The target was an ABC-three component systems C-terminal domain-containing protein from an unclassified *Mesorhizobium*.

Target sequence, possibly one domain of the protein: MSQVAVLIEKLNAQIQSGEQVDSFIDALQMFVDHREDEEIVGLEDKLAYVGRSDEIKSALKKKELFQKKLMALEPFSSAQKIFAIFLSRIHEVFEAHIMHNGQALDRTSVECVVEEKIINPTIAEIDASVGSDHLLITHTLIKGMIFWLADRCWVRWH

Starting minibinder sequence: SPLSSWEQLFRKFFELENDGDSDSDEVIEKKIEVAEEALEDGSLGAVNLAYIIIKELEHKGVENPELKERLEKAKEKYKEVYRRYRQ

This is the structural model for those sequences.
Amino acid sequence: MSQVAVLIEKLNAQIQSGEQVDSFIDALQMFVDHREDEEIVGLEDKLAYVGRSDEIKSALKKKELFQKKLMALEPFSSAQKIFAIFLSRIHEVFEAHIMHNGQALDRTSVECVVEEKIINPTIAEIDASVGSDHLLITHTLIKGMIFWLADRCWVRWH
Amino acid sequence: SPLSSWEQLFRKFFELENDGDSDSDEVIEKKIEVAEEALEDGSLGAVNLAYIIIKELEHKGVENPELKERLEKAKEKYKEVYRRYRQ
């Protein structure tokens, strides 16, 4: 059983019992804080910089969707751990395959990496998990996580 | 393919959390070792894991003085790594 599957089971139990923890709100502290060492700051400017201005409205809506999910589930320690894993995986993929080059990949290449190395594996892991209804991670929500990280300067397309 | 190094550290920690004697000094020491290893790894996932471990052990309370000192050193290391990401 994957570690995410174990955490989903624990999350379900925490939700059913109403058990909440205040000490784990900080588990995402690294991601909540903006990085200050980037020349192009913020989601809208990053998308415009790589020729994705047509995507800005949709990206902002998806970012907001993730933010709402995070706020709803943040009081549960298992949810904080799940999001820490997912956000860390997204950063790792961007760092390894997208961000480091000084010259942006074309949009299709970026989306292939995102679909193959982030979205499809994440959905497959969740679909294999019992009781994932409370988490309900979708393609749209995973894109929301990416845009949320970009807005906080943890990922970029250039 | 296999888990990344920081995901392997997450697995180690979660296995220790499922141990029936999670309050023993032996288990607490192993959790601190995972946090220390995570801070040496320094990847974002590893640093997040180290923070999670440190906060959980602080909440639970570590009574053994040697382990308490070791945990405080890990917390100091975390602050150093955190500061690098903030810059």

All structures and binding effects described here were inferred by computation, and none was observed experimentally.

The first variant carried Gly45→Leu in the binder's third helix, where the glycine had only grazed the target's Ser88. The predicted result was a large setback, and the starting sequence remained the working design. No reliable bound arrangement emerged. Glycine lets a helix approach another surface closely, and there was probably no room for a leucine.

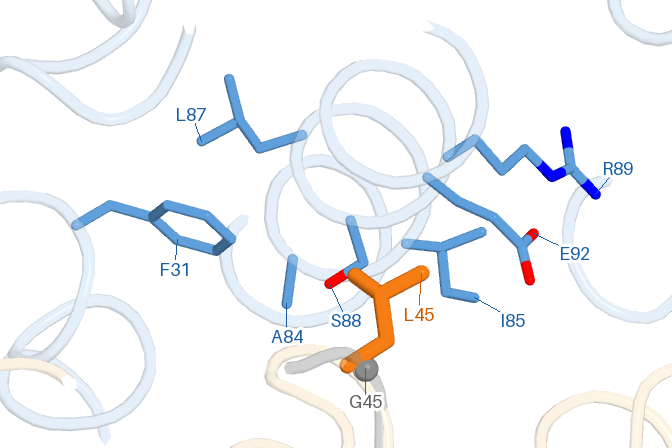
Gly45→Leu, overlaid on the earlier design's pose, with the old residue in gray, the new side chain in orange and target residues, including Phe31, Ile85 and Ser88, in blue. Throughout, dashed lines are the polar contacts of just the one model drawn; the discussion ignores those that don't recur across predictions.

Leu44→Phe, Val47→Phe and Lys55→Ile were introduced together in the third helix. Leu44 had rested against the target's Met30, Phe31, His91 and Trp154, and Val47 against its Met30, while Lys55 had no stable partner. This variant was expected to fall short of the working design and was set aside. The phenylalanines kept the same partners and Ile55 reached the target's Ile25 and Asp26, but the binder's Glu7 stopped packing against the target's Arg89. The rings may have added bulk without benefit, although no mutation could be blamed individually.

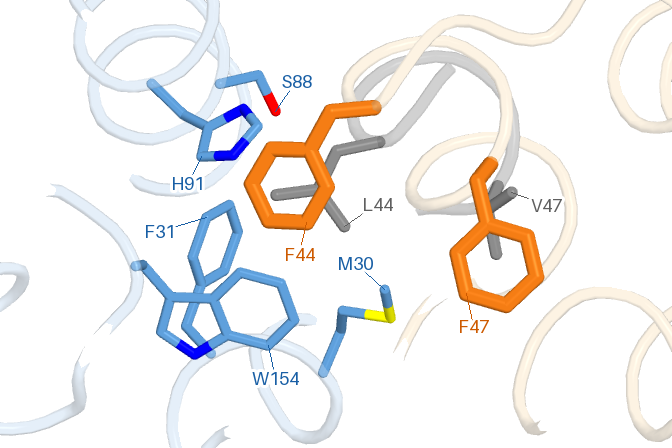
Leu44→Phe and Val47→Phe beside the target's Met30, Phe31, His91 and Trp154.

The next variant paired Phe14→Tyr with Lys55→Gly. Phe14, in the first helix, had lain against the target's Gln3, Leu7, Lys81 and Ile85, whereas Lys55 had no lasting contact. After these mutations, the binder was predicted to bind far more loosely, and both were discarded. The complex could not be modelled with confidence. The added hydroxyl may have crowded the site, or glycine may have destabilized the third helix.

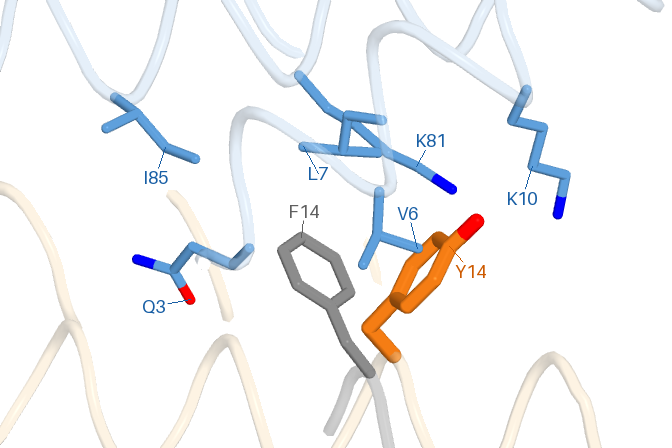
Phe14→Tyr among the target's Gln3, Leu7, Lys81 and Ile85.

Phe14→Leu, made alone, replaced the same ring with a smaller aliphatic group. The prediction was a large improvement, and this variant became the working design. Leu14 kept the target's Gln3 and Leu7 but gave up its Lys81 and Ile85. The binder's Phe10 now reached the target's Lys81, and its Glu7 and Glu17 gained a hydrogen bond to the target's Gln3 and a salt bridge to its Lys10, respectively, although binder Arg11 no longer packed on that glutamine. A smaller side chain apparently let the whole helix settle better, a reading consistent with the tyrosine variant.

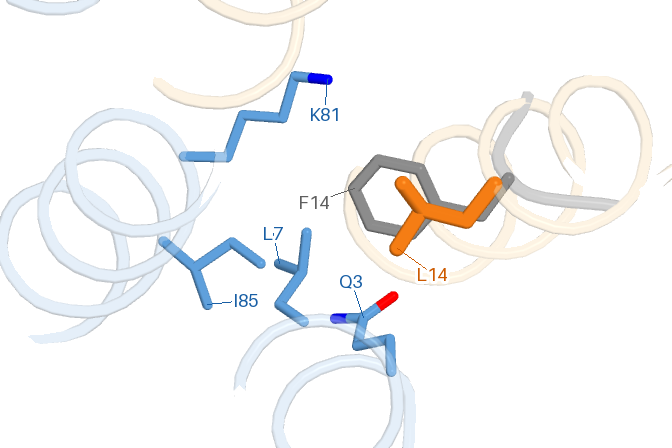
Phe14→Leu with the target's Gln3, Leu7, Lys81 and Ile85.

Lys77→Arg altered a fourth-helix residue that had no steady contact with the target. The variant was expected to equal the working design and was not adopted. Arginine likewise found no partner, though the binder's Glu56 came to rest on the target's Ile25. Keeping the same charge away from the interface presumably changed little.

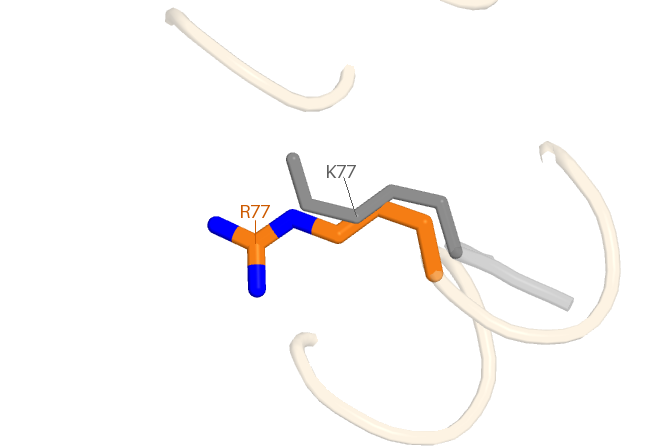
Lys77→Arg, with no target residue close enough to show.

Lys77→Arg was then combined with Arg11→Gln and Asn48→Val. In the first helix, Arg11 had made a backbone hydrogen bond to the target's Gln3; in the third, Asn48 had touched the target's Phe31 and hydrogen-bonded to its Ser88. With these mutations the binder was predicted to bind more tightly, and all three were carried forward. Gln11 preserved the backbone bond and Arg77 remained unengaged, while Val48 exchanged the serine bond for packing against the target's Met30 as well as Phe31. A nonpolar side chain plausibly suited that hydrophobic patch, but its effect was not separated from those of the accompanying mutations.

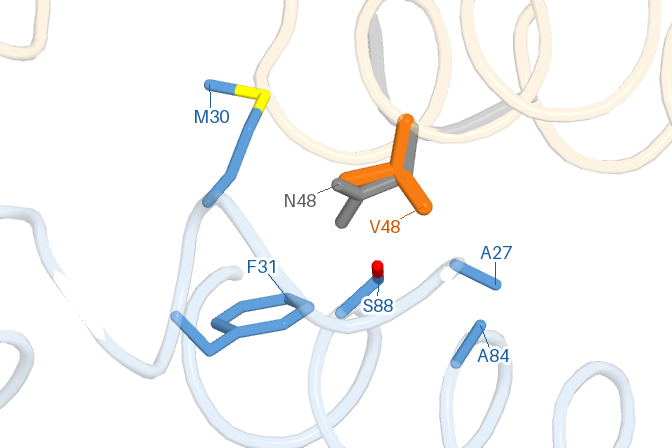
Asn48→Val near the target's Met30, Phe31 and Ser88.

Tyr82→Arg replaced a fourth-helix ring that had leaned on the target's Met30. In the calculation this was a neutral change, and tyrosine was retained. Arg82 only brushed the methionine, which suggested that the ring's packing contributed little.

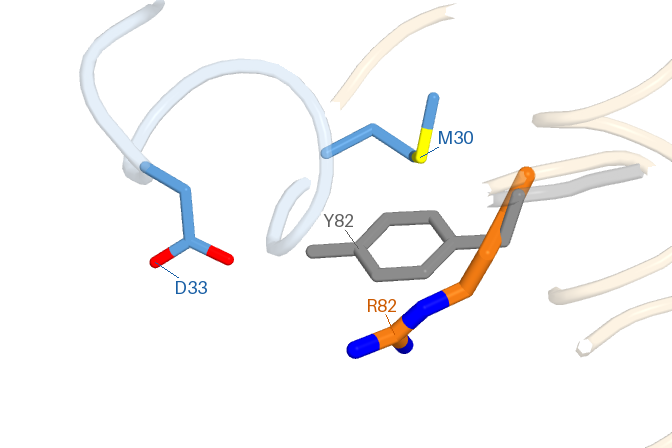
Tyr82→Arg beside the target's Met30 and Asp33.

Phe10→Leu shrank a first-helix side chain that had covered the target's Lys81 and Ile85. The variant was expected to fall well short of the working design and was rejected. Leu10 touched the target's Gln3 and Ile85 but not its Lys81, and the binder's Glu7 traded packing on the target's Arg89 for a backbone hydrogen bond to its Gln3. The exchange favored at position 14 thus did not transfer one turn along the helix, probably because the broad ring was needed here to span the isoleucine and the lysine's aliphatic stem.

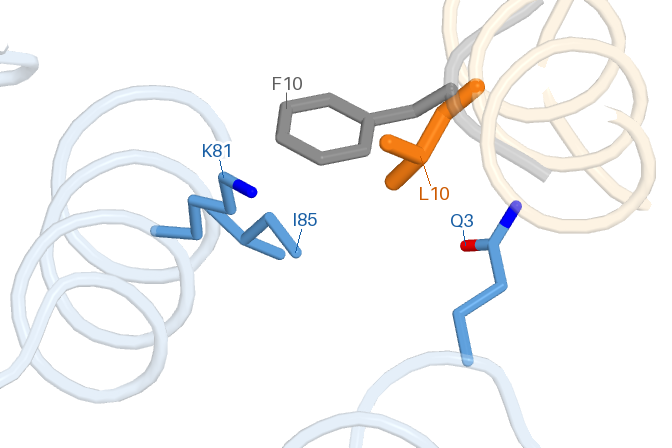
Phe10→Leu with the target's Gln3, Lys81 and Ile85.

Tyr85→Phe removed the hydroxyl from a fourth-helix residue that had sat against the target's Met30 and Trp154. The binder was predicted to bind much as before, so the working design stood. Phe85 kept both partners and made a backbone hydrogen bond to the target's Arg35. The binder's His59 and Arg86 also gained polar contacts with the target's Asp22 and Glu36, respectively, without evident benefit. The hydroxyl appeared dispensable.

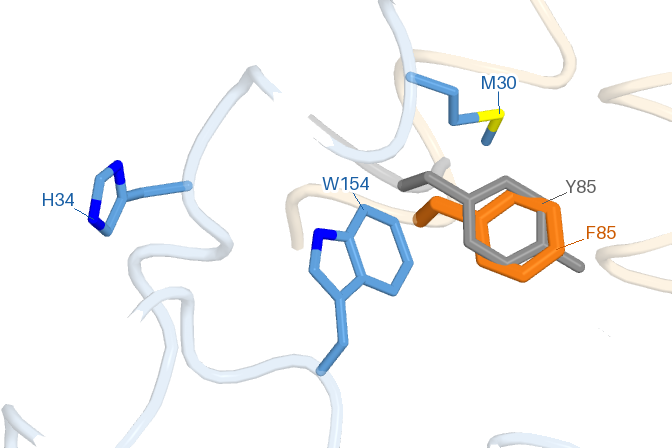
Tyr85→Phe near the target's Met30, His34 and Trp154.

Arg86→Gln removed a charge near the binder's C-terminus, where the arginine had skimmed the target's His34 and Arg35. The computed effect was neutral, and the mutation was not kept. Gln86 made only glancing contact with the target's Glu36, and the binder's Glu7 gained a backbone hydrogen bond to the target's Gln3. Position 86 seemed too peripheral to matter much.

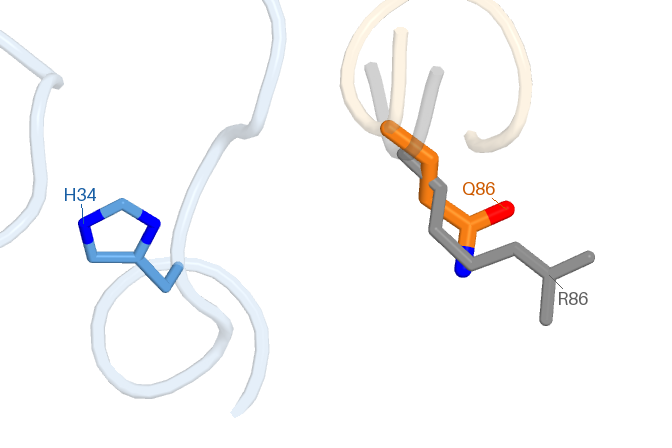
Arg86→Gln beside the target's His34.

Gln8→Ile and Tyr51→Asn were tested together. Gln8, in the first helix, had no regular partner, and Tyr51, in the third, had packed against the target's Ala27. This variant was expected to surpass the working design and replaced it. Ile8 stayed clear of the target, while Asn51 hydrogen-bonded to the backbone of the target's Asp26. The binder's Ser4, Glu7 and Lys55 gained hydrogen bonds with the target's Glu92, Gln3 and Gln29, respectively, though Glu7 lost its packing on the target's Arg89. A short amide may have suited the exposed loop backbone better than a bulky ring, but an indirect contribution from Ile8 could not be excluded.

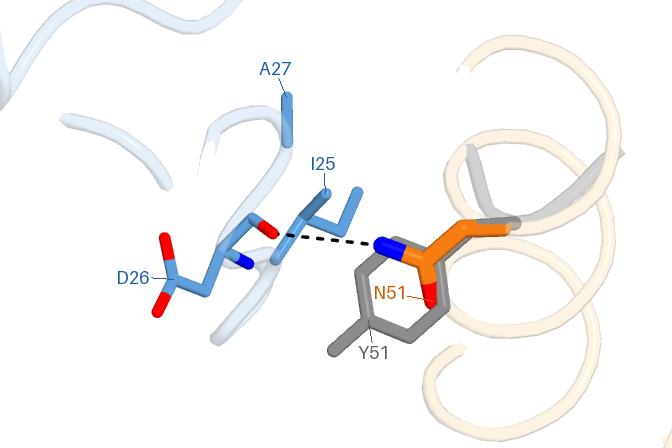
Tyr51→Asn against the target's Ile25, Asp26 and Ala27.

Another variant combined Leu44→Tyr, Glu56→Gln and Tyr82→Phe. Leu44 had occupied the patch formed by the target's Met30, Phe31, His91 and Trp154. Glu56, in the third helix, had formed a salt bridge with the target's Lys81, and Tyr82 had touched the target's Met30 and hydrogen-bonded to its Asp33. After these mutations, predicted binding was looser, and none was retained. Tyr44 kept the same neighbors, Gln56 scarcely reached the lysine, and Phe82 lost the hydrogen bond while gaining contact with the tryptophan. The binder's Ile52, Lys55 and Tyr85 also lost contacts. The missing salt bridge was a plausible cause, as was a ring at position 44, and the two could not be distinguished.

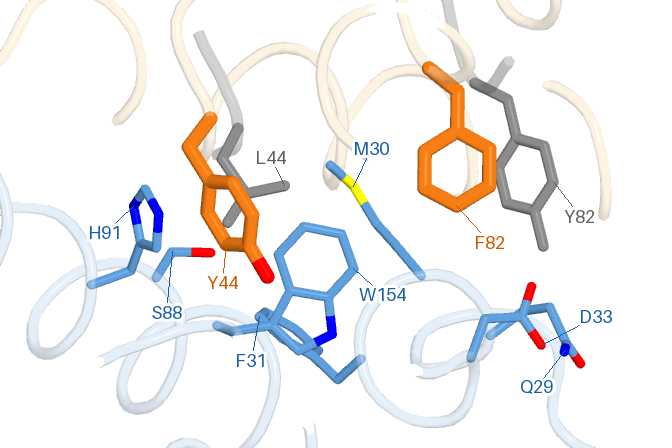
Leu44→Tyr and Tyr82→Phe with target residues including Met30, Phe31, Asp33 and Trp154.

Ser22→Pro changed a binder loop residue that did not engage the target. The modelled change was neutral, and serine was kept. Proline also made no stable contact, and the loop apparently tolerated its rigidity.

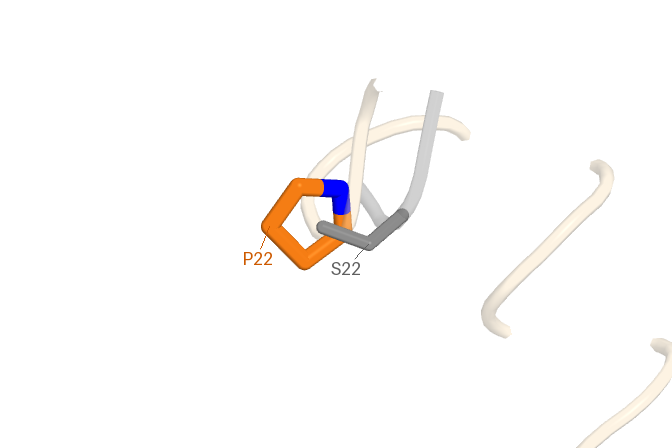
Ser22→Pro, with no target residue near enough to be drawn.

Leu49→His was paired with Tyr85→Leu. Leu49, in the third helix, had no persistent target contact, while Tyr85 had packed on the target's Met30 and Trp154 and made a backbone hydrogen bond to its Arg35. The variant was expected to bind far less well than the working design and was dropped. His49 pressed against the target's Ile85, and Leu85 kept only the backbone bond, with the binder's Arg86 moving onto the tryptophan. The binder's Ser4, Asn18 and Lys55 lost their hydrogen bonds to the target. Such scattered losses suggested a shifted fit, which either mutation might have caused.

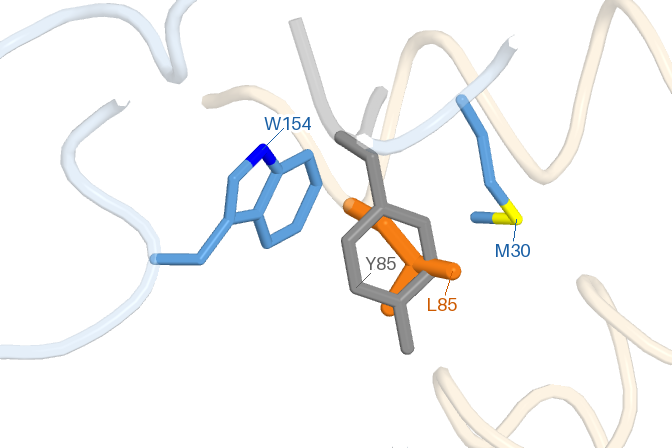
Tyr85→Leu beside the target's Met30 and Trp154.

Leu49→His was also tried with Glu17→Asp, which shortened a first-helix side chain that had formed a salt bridge with the target's Lys81. The binder was predicted to bind much more loosely, and the working design was unchanged. No dependable complex was obtained. Aspartate may have been too short to reach the lysine, but the recurrence of His49 also cast suspicion on placing a polar ring there.

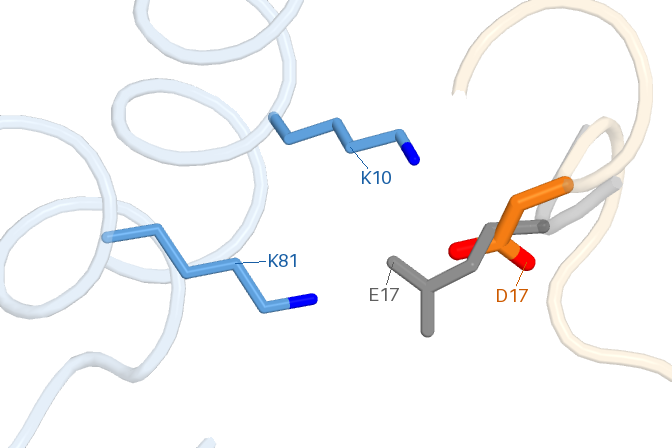
Glu17→Asp near the target's Lys10 and Lys81.

Leu44→Val reduced the side chain facing the target's Met30, Phe31, His91 and Trp154. The predicted effect was neutral, and leucine stayed. Val44 retained all those partners. Elsewhere, the binder's Trp6 gained packing on the target's Glu92, while the binder's Glu7 and Lys55 lost hydrogen bonds. A compact aliphatic group seemed sufficient for this patch.

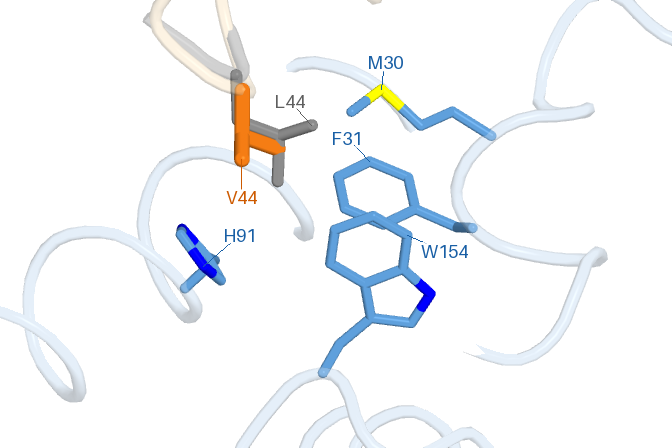
Leu44→Val facing the target's Met30, Phe31, His91 and Trp154.

Tyr85→Leu returned alongside Val27→Gly and Ile28→Val. The two second-helix residues had no steady target contacts, whereas Tyr85 had lain on the target's Met30 and Trp154. This variant was expected to match the working design and was not taken up. Gly27 and Val28 stayed off the interface, and Leu85 again kept only its backbone bond to the target's Arg35. The binder's Arg86 packed on the target's Trp154 and formed a backbone hydrogen bond with its Glu36, perhaps compensating. Since Leu85 was tolerated here, His49 became the likelier cause of the earlier setbacks that included it, although it was never tested alone.

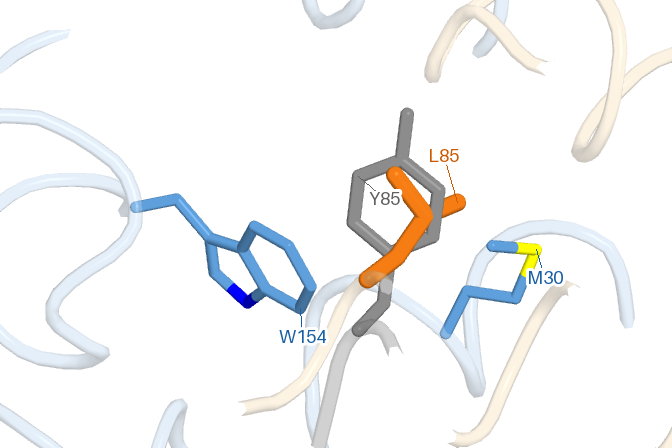
Tyr85→Leu with the target's Met30 and Trp154.

Glu76→Val replaced a fourth-helix residue with no consistent target partner. The binder was predicted to bind as before, and glutamate was retained. Valine also stayed away from the target, which probably explained the lack of effect.

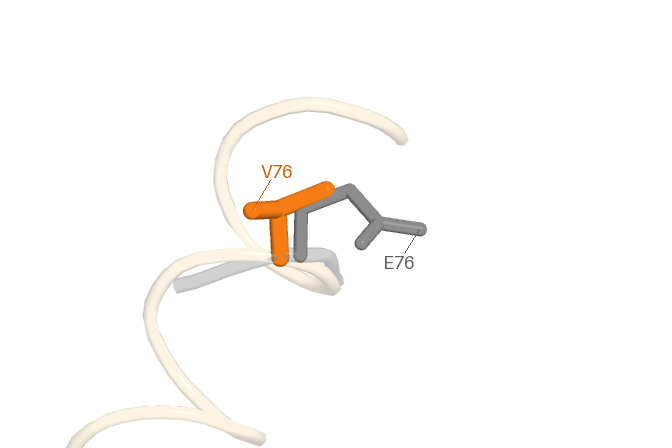
Glu76→Val, with no target residue close enough to appear.

The best design overall carried Gln8→Ile, Arg11→Gln, Phe14→Leu, Asn48→Val, Tyr51→Asn and Lys77→Arg. Its interface was modelled with confidence, and it was predicted to bind far better than the starting design.

Final sequence: SPLSSWEILFQKFLELENDGDSDSDEVIEKKIEVAEEALEDGSLGAVVLANIIIKELEHKGVENPELKERLEKAKERYKEVYRRYRQ

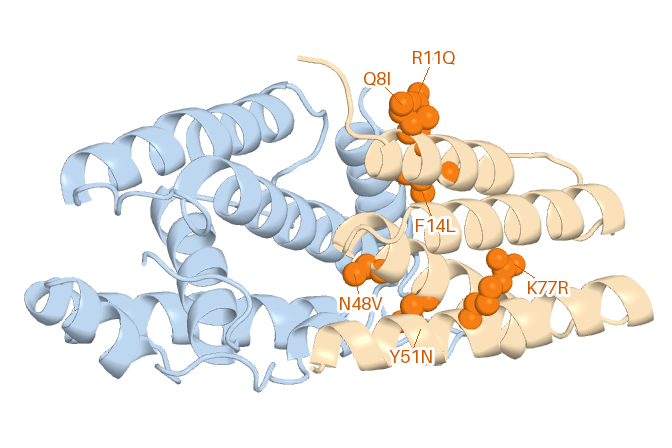
The final complex, with the target in pale blue, the binder in pale orange and side chains that differ from the start as orange spheres.

The predictions favored a binder whose first and third helices carried the interface with carefully sized nonpolar side chains. In the first helix, these were an aromatic Phe10 over the target's Lys81 and Ile85 and a smaller Leu14 against its Gln3 and Leu7. The binder's Trp6, never varied, lay on the target's Ile85, Ser88 and Arg89. In the third helix, compact aliphatic residues at positions 44, 47 and 48 covered the patch around the target's Met30 and Phe31, and Gly45 allowed a close approach.

Around this core, the favored design placed binder Glu17 and Glu56 against the target's Lys81, and binder Asn51 against the backbone of the target's Asp26, though none of these was tested in isolation. The fourth helix was comparatively tolerant of substitution. The predictions most clearly disfavored bulk at binder position 45, leucine at 10 and phenylalanine at 14. On evidence from combined mutations only, they also argued against histidine at 49, aromatic rings at 14, 44 or 47, and shortening or neutralizing the glutamates that met the target's Lys81.